Client: The target is a C-type lysozyme inhibitor domain-containing protein from Hyphomicrobiales, possibly just one domain of it, and the design is a 74-residue minibinder.

Target sequence: MAVLTLVCGCVDEPKRAPAPAVTNVAAAPSVAGVYDCAEDGRIQVDLTGAGIRVTEADGSVLELPASPPGQQTRFGEGVSAIVIEGREALYMRGRREPWTCTR

Starting binder: QNFFNFSPKEIKRMERNIKTLIRFLRYLLRDKGNVDDNTRMLFKYFKEEYQEYKKMLGEDHPLVKEFKSLLKKV

A model of the two together, with the target as the first chain:
């Protein structure tokens, strides 16, 4: 009967300890993911060291630094930018039509 | 005039697009303490886009008026 005694749990901890020093962002940041841009298709947003990478359905890629540096929801360079609020992204690439996207 | 006329579908698309620009501009205006080069270029771009939407949808269009009002805060 028992007392599944967790008294000395020291045994169980080591199972995980030699841990992956690198955790794949265990918390997918709230901005990364696949966003549905309705009639404009889909984009994939991935984090980079200094910003994000936007990959469009046709395979084209746009990398945008955080703007300003350190910003976690606003990325842009030149006249291209994305702002992400919750599950929604507002995306401008160059002088192309702007997209509203959701995940 | 129909030579300027856009189909209902084209008008709906223009309205969708200007709404996205308006929301983008509202976001940028909330963060007015951090106007970097990208933001300055975006404000200039939005001013240019406003002139085009004014031509296409008319100055009295509610979304054009809203866009103009926000641009005065830039």
């Amino acid at each position: 009967m028992a007392v599944l005694t967790l008294v000395c749990g020291c045994v169980d901890e080591p199972k995980r300890a030699p841990a992956p020093a690198v955790t794949n962002v265990a918390a997918a940041p709230s901005v990364a993911g696949v966003y549905d841009c309705a009639e404009d298709g889909r984009i994939q947003v991935d984090l980079t060291g200094a910003g994000i990478r936007v990959t469009e359905a046709d395979g084209s890629v746009l990398e945008l630094p955080a703007s300003p540096p350190g910003q976690q929801t606003r990325f842009g360079e030149g006249v291209s930018a994305i702002v992400i609020e919750g599950r929604e992204a507002l995306y401008m690439r160059g002088r192309r039509e702007p997209w509203t996207c959701t995940r | 005039q129909n030579f300027f006329n856009f189909s209902p579908k084209e008008i709906k698309r223009m309205e969708r697009n200007i709404k996205t620009l308006i929301r983008f501009l509202r976001y940028l205006l909330r963060d007015k303490g951090n106007v970097d080069d990208n933001t300055r270029m975006l404000f200039k771009y939005f001013k240019e886009e406003y002139q085009e939407y004014k031509k296409m949808l008319g100055e009295d269009h509610p979304l054009v008026k809203e866009f103009k009002s926000l641009l005065k805060k830039v």

What is the site like?

Consultant: It is a face of strands and loops. The target's V79, A81, V83, L90, M92 and P98 form a hydrophobic patch, bordered by acidic E39, D40, E85, E88 and E97 and basic R74 and R95. The binder covers it with two helices and their connecting loop. All structures and outcomes here are model predictions, plausible but untested by experiment.

Client: The first round changes the binder with R16->Y, Y27->G, F46->M and E48->P. What happens?

Consultant: Predicted binding is greatly reduced, and the model finds no reliable pose. The changes remove salt bridges from R16 to target E39 and D40 and from E48 to target R95, plus Y27's ring against target R74 and V83. Glycine and proline may also destabilize the helices, though no single change can be blamed.

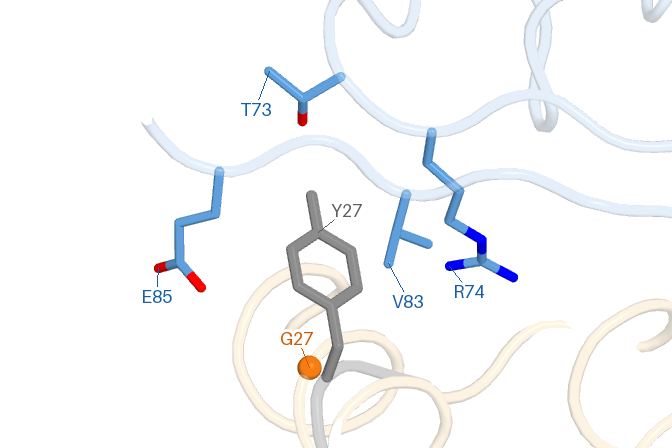
Y27->G laid onto the earlier pose near target T73, R74, V83 and E85, with the old side chain gray, the new orange and target residues blue. Each close-up shows one of several predicted models, with close polar atoms joined by dashes; a bond that most other predictions lack is treated as absent in the text.

Client: What about L21->Y, in the first helix?

Consultant: Predicted binding is essentially unchanged. Leucine rests against target P98, and tyrosine reaches M92 as well. There seems to be room for a ring, but little reward.

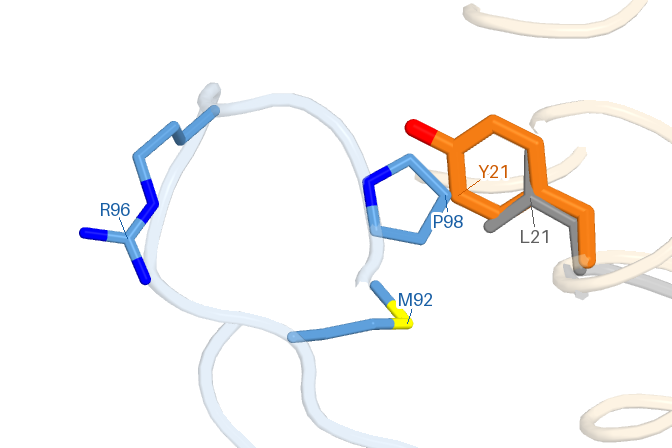
L21->Y near target M92, R96 and P98.

Client: And Y27->Q, further along that helix?

Consultant: It comes out about level. Glutamine gives up tyrosine's hydrogen bond to target T73 and its packing on R74, but keeps V83 and hydrogen-bonds to E85. One polar contact may compensate for another.

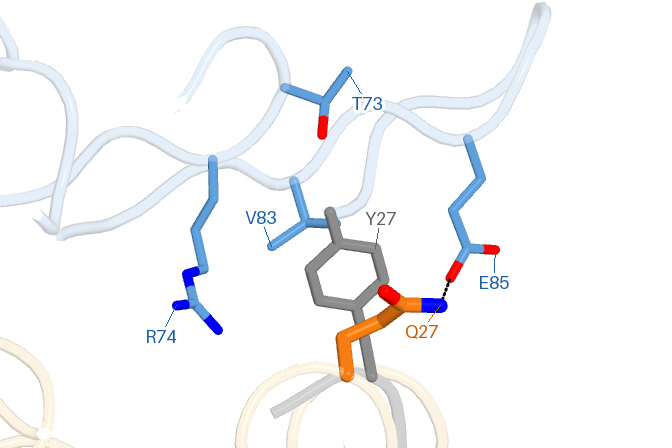
Y27->Q near target T73, R74, V83 and E85.

Client: How does F46->M fare alone, in the second helix?

Consultant: It is predicted to bind more tightly and becomes the current lead. Both side chains touch target M92, but flexible methionine may let the helices settle differently. Binder R13 gains a salt bridge to target D40, and binder Y45 gains contacts with V79 and the G94 backbone, although Y27's bond to target T73 is lost.

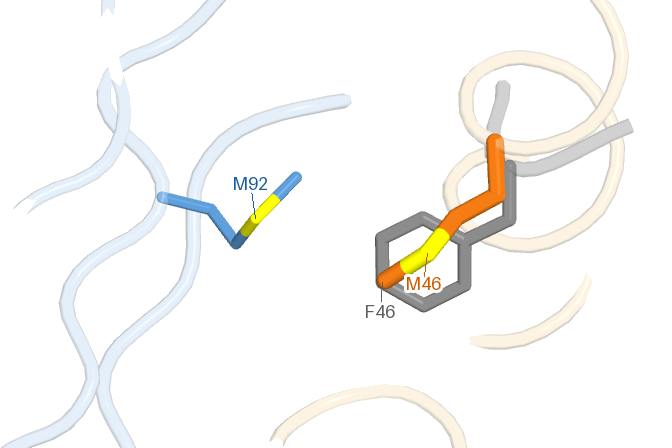
F46->M beside target M92.

Client: On that lead, what do F24->Y, Y27->I, D36->Y and N38->S do?

Consultant: The modelled interaction gets much weaker. Y24 keeps phenylalanine's hydrophobic contacts, but I27 no longer reaches target R74, and Y36 loses aspartate's bonds to S67 and R74. Serine bonds to target S67 in place of N38's hydrogen bonds to R74 and the G78 and S80 backbone. Dismantling this polar network is a likely cause.

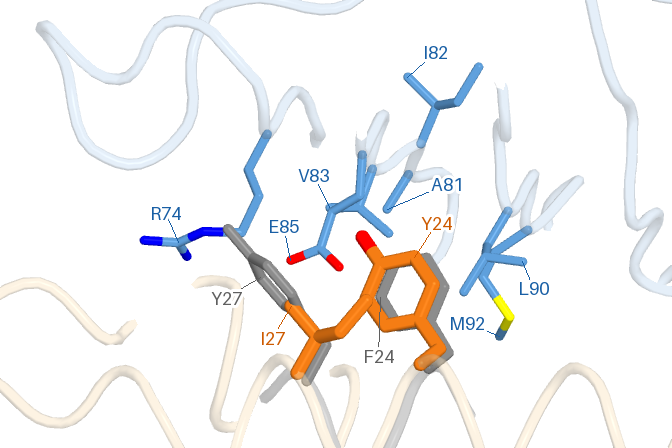
F24->Y and Y27->I near target R74, A81, V83, E85, L90 and M92.

Client: Next come N17->T, D36->T, T39->D and M46->I.

Consultant: Predicted binding stays about the same. T17 preserves the hydrogen bond to target E97, and I46 still meets M92. The salt bridge to target R74 disappears from binder position 36 but appears at 39, suggesting that the acid can move.

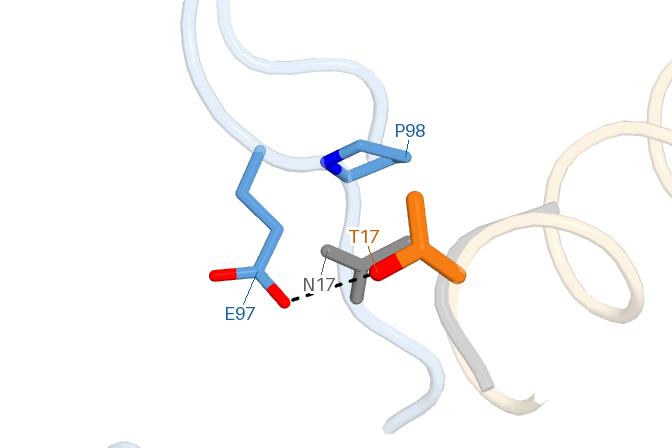
N17->T near target E97 and P98.

Client: What about R23->L, Y27->F, L28->Y and D36->M?

Consultant: That variant comes out far behind in the prediction. Leucine keeps R23's packing on target L90 but cannot pair with E88, and methionine loses D36's salt bridge to R74. Both new rings make backbone hydrogen bonds with target R74, which apparently cannot make up for the lost charges.

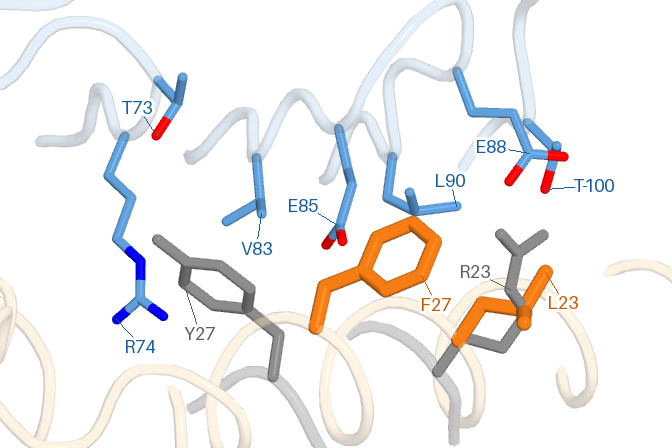
Y27->F and R23->L near target R74, V83, E85, E88 and L90.

Client: And R13->H, N17->K, Y27->I and L28->W?

Consultant: The design is inferior by the score. Tryptophan spreads across target S67, R74, F75, A81 and V83, where leucine hardly made contact. However, H13 keeps only a hydrogen bond to target E97, K17 loses asparagine's bond to it, and binder R16 parts from E39 and D40. Losses along this acidic edge may outweigh the added packing.

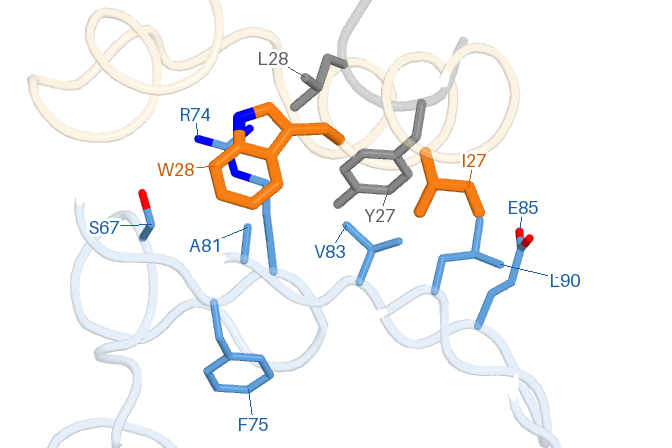
L28->W and Y27->I near target S67, R74, F75, A81, V83 and E85.

Client: Does R30->K make a difference?

Consultant: Predicted binding barely moves. Arginine forms a salt bridge with target E85, whereas lysine finds no lasting partner, so that bridge appears dispensable.

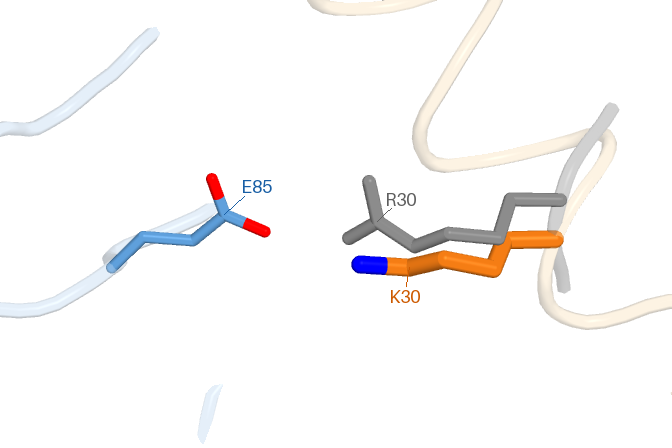
R30->K near target E85.

Client: How about R16->V, R23->K, F24->Y and N38->K?

Consultant: This is predicted to bind much more weakly. K23 and Y24 retain their predecessors' contacts. Valine, though, loses the bridges to target E39 and D40, and K38 merely rests on S67, abandoning asparagine's hydrogen bonds. Binder D36 also separates from target R74. Both ends of the interface seem to loosen.

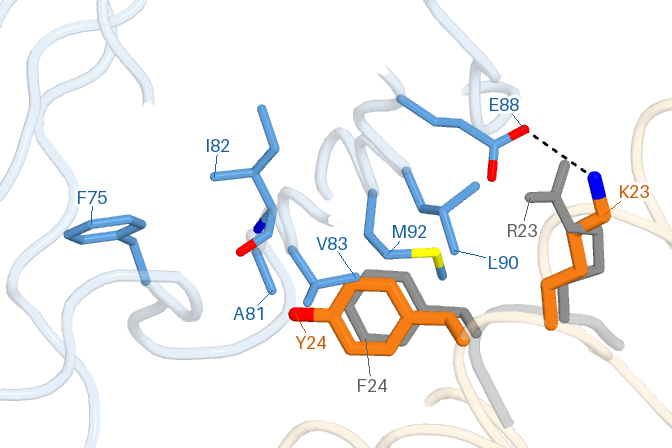
F24->Y and R23->K near target A81, V83, E88, L90 and M92.

Client: What follows from R16->M, R23->H, F24->E and D36->P?

Consultant: Predicted binding is sharply reduced, with no dependable placement of the binder. Side chains that paired with target E39, D40, E88 and R74 are replaced, and a charge takes F24's place on the hydrophobic patch. Any of these could contribute.

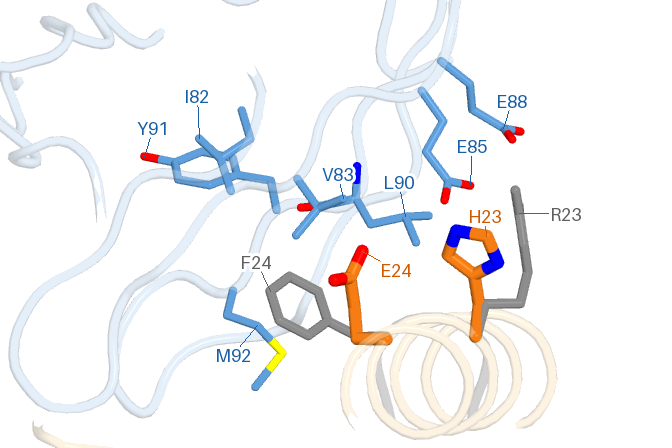
F24->E and R23->H laid onto the earlier pose near target V83, E88, L90 and M92.

Client: And N17->R, Y27->N, N38->Y and M41->Q?

Consultant: The variant is far inferior by the score, and its pose is too uncertain to read. In the current lead, N17 bonds to target E97, Y27 covers V83, and N38 and M41 hold the stretch from G76 to S80. A bulky tyrosine may fit poorly where asparagine bonds to that backbone.

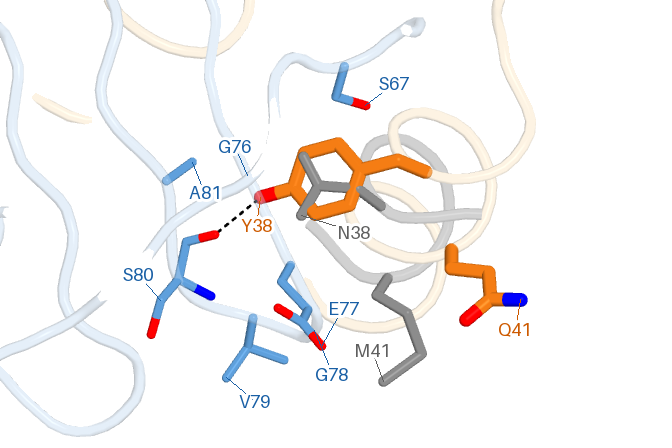
N38->Y and M41->Q near target S67 and G76 through A81.

Client: What about L21->V, R23->Y, F24->Y and L28->R?

Consultant: It falls far behind in the prediction, again without a trustworthy pose. R23's bridge to target E88 is removed, valine offers M92 and P98 less surface, and R28 may repel target R74. F24->Y keeps appearing in poor variants, but never alone, so its role is unresolved.

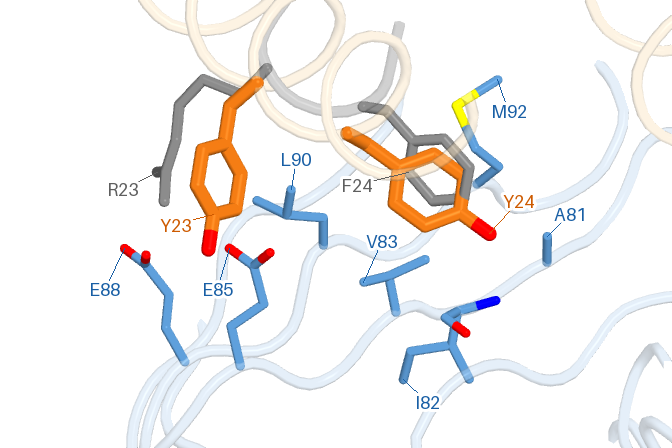
F24->Y and R23->Y laid onto the earlier pose near target A81, V83, E88, L90 and M92.

Client: How does L42->E do, in the second helix?

Consultant: Predicted binding is roughly unchanged. Leucine packs against target V79 and A81, while glutamate only grazes them, and some first-helix packing is lost too. Nearby target R74 might offset the charge, but the contacts do not really explain this tolerance.

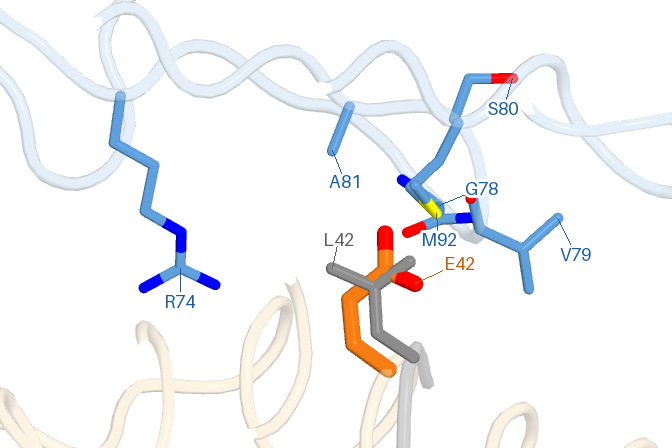
L42->E near target R74, V79, S80, A81 and M92.

Client: What do L21->Y, R23->K, F24->V and T39->S do together?

Consultant: The modelled interaction gets stronger, and this becomes the current lead. Y21 and K23 keep the existing contacts. Valine holds target L90 and M92 but lets go of A81, I82 and V83, and S39 loses threonine's hydrogen bond to R74. Meanwhile binder L28 packs on target R74, and Y45's backbone partner shifts from target G94 to R95. Perhaps a smaller residue at 24 and a larger one at 21 seat the helix better, but the credit belongs to the combination.

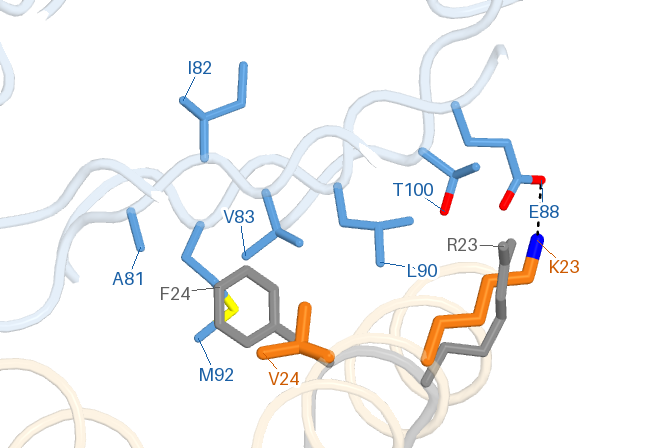
F24->V and R23->K near target A81, V83, E88, L90 and M92.

Client: What if K23->R restores the arginine on this lead?

Consultant: The prediction is about even, so lysine stays. Arginine keeps target E88 and L90 and adds a bridge to E85. Either long, positive side chain seems to serve.

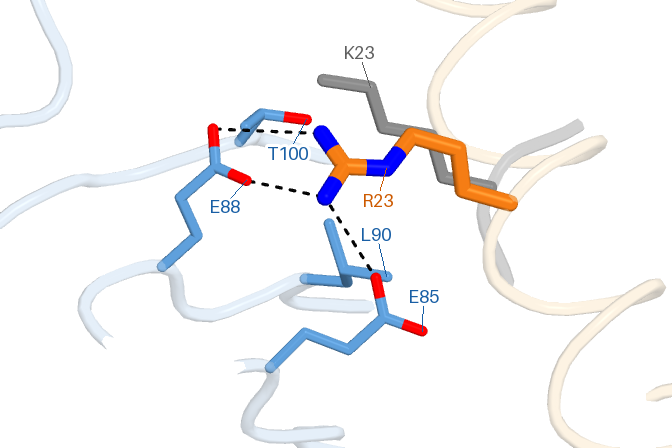
K23->R near target E85, E88, L90 and T100.

Client: And M41->E?

Consultant: It is predicted to bind more weakly. Methionine lies against target G78 and V79, whereas glutamate loses V79. Binder N38 also loses its bonds to the target's G78 and S80 backbone, and L42 leaves A81. Methionine probably helps keep this end of the helix seated.

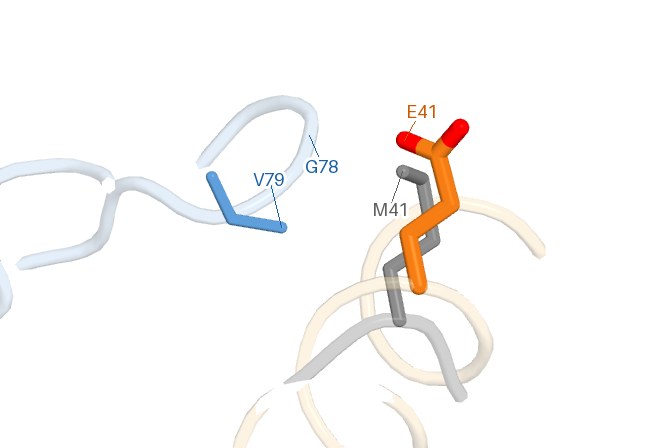
M41->E near target G78 and V79.

Client: Which design is best overall, then?

Consultant: The one carrying F46->M and then L21->Y, R23->K, F24->V and T39->S. It is superior to the start by the score, with a confidently predicted interface.

Final binder: QNFFNFSPKEIKRMERNIKTYIKVLRYLLRDKGNVDDNSRMLFKYMKEEYQEYKKMLGEDHPLVKEFKSLLKKV

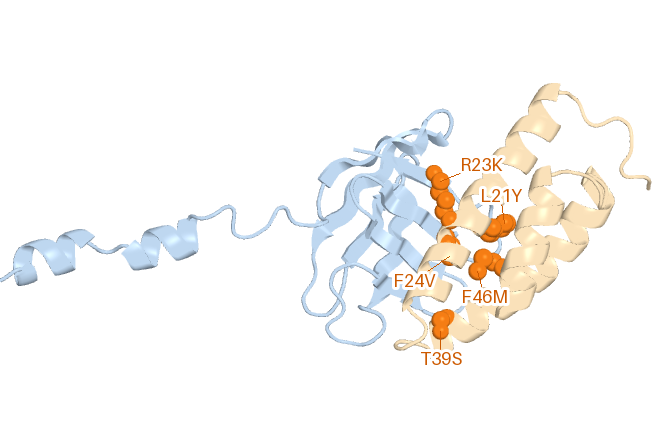
The final complex, with the target pale blue, the binder pale orange and side chains differing from the start as orange spheres.

Client: So what does this target want from a binder?

Consultant: The predictions favor nonpolar side chains at binder positions 21, 24 and 46 over target L90, M92 and P98, and fit seems to matter more than size. Methionine is favored over phenylalanine at 46, and valine suits 24 in combination. Methionine at 41 covers target V79, with Y45 reaching M92 and R95.

Around that patch, they favor arginines at binder 13 and 16 facing target E97, E39 and D40, lysine or arginine at 23 for E88, an acid at 36 or 39 for R74, and asparagine at 38 for the G78 and S80 backbone. These preferences rest largely on grouped changes, so they are less certain. Binder positions 27, 30 and 42 each tolerate the single change tried.

The predictions argue against glutamate at binder 41 and, more tentatively, against replacing N38, putting glycine or proline in the helices, or trading several salt bridges for hydrophobic bulk.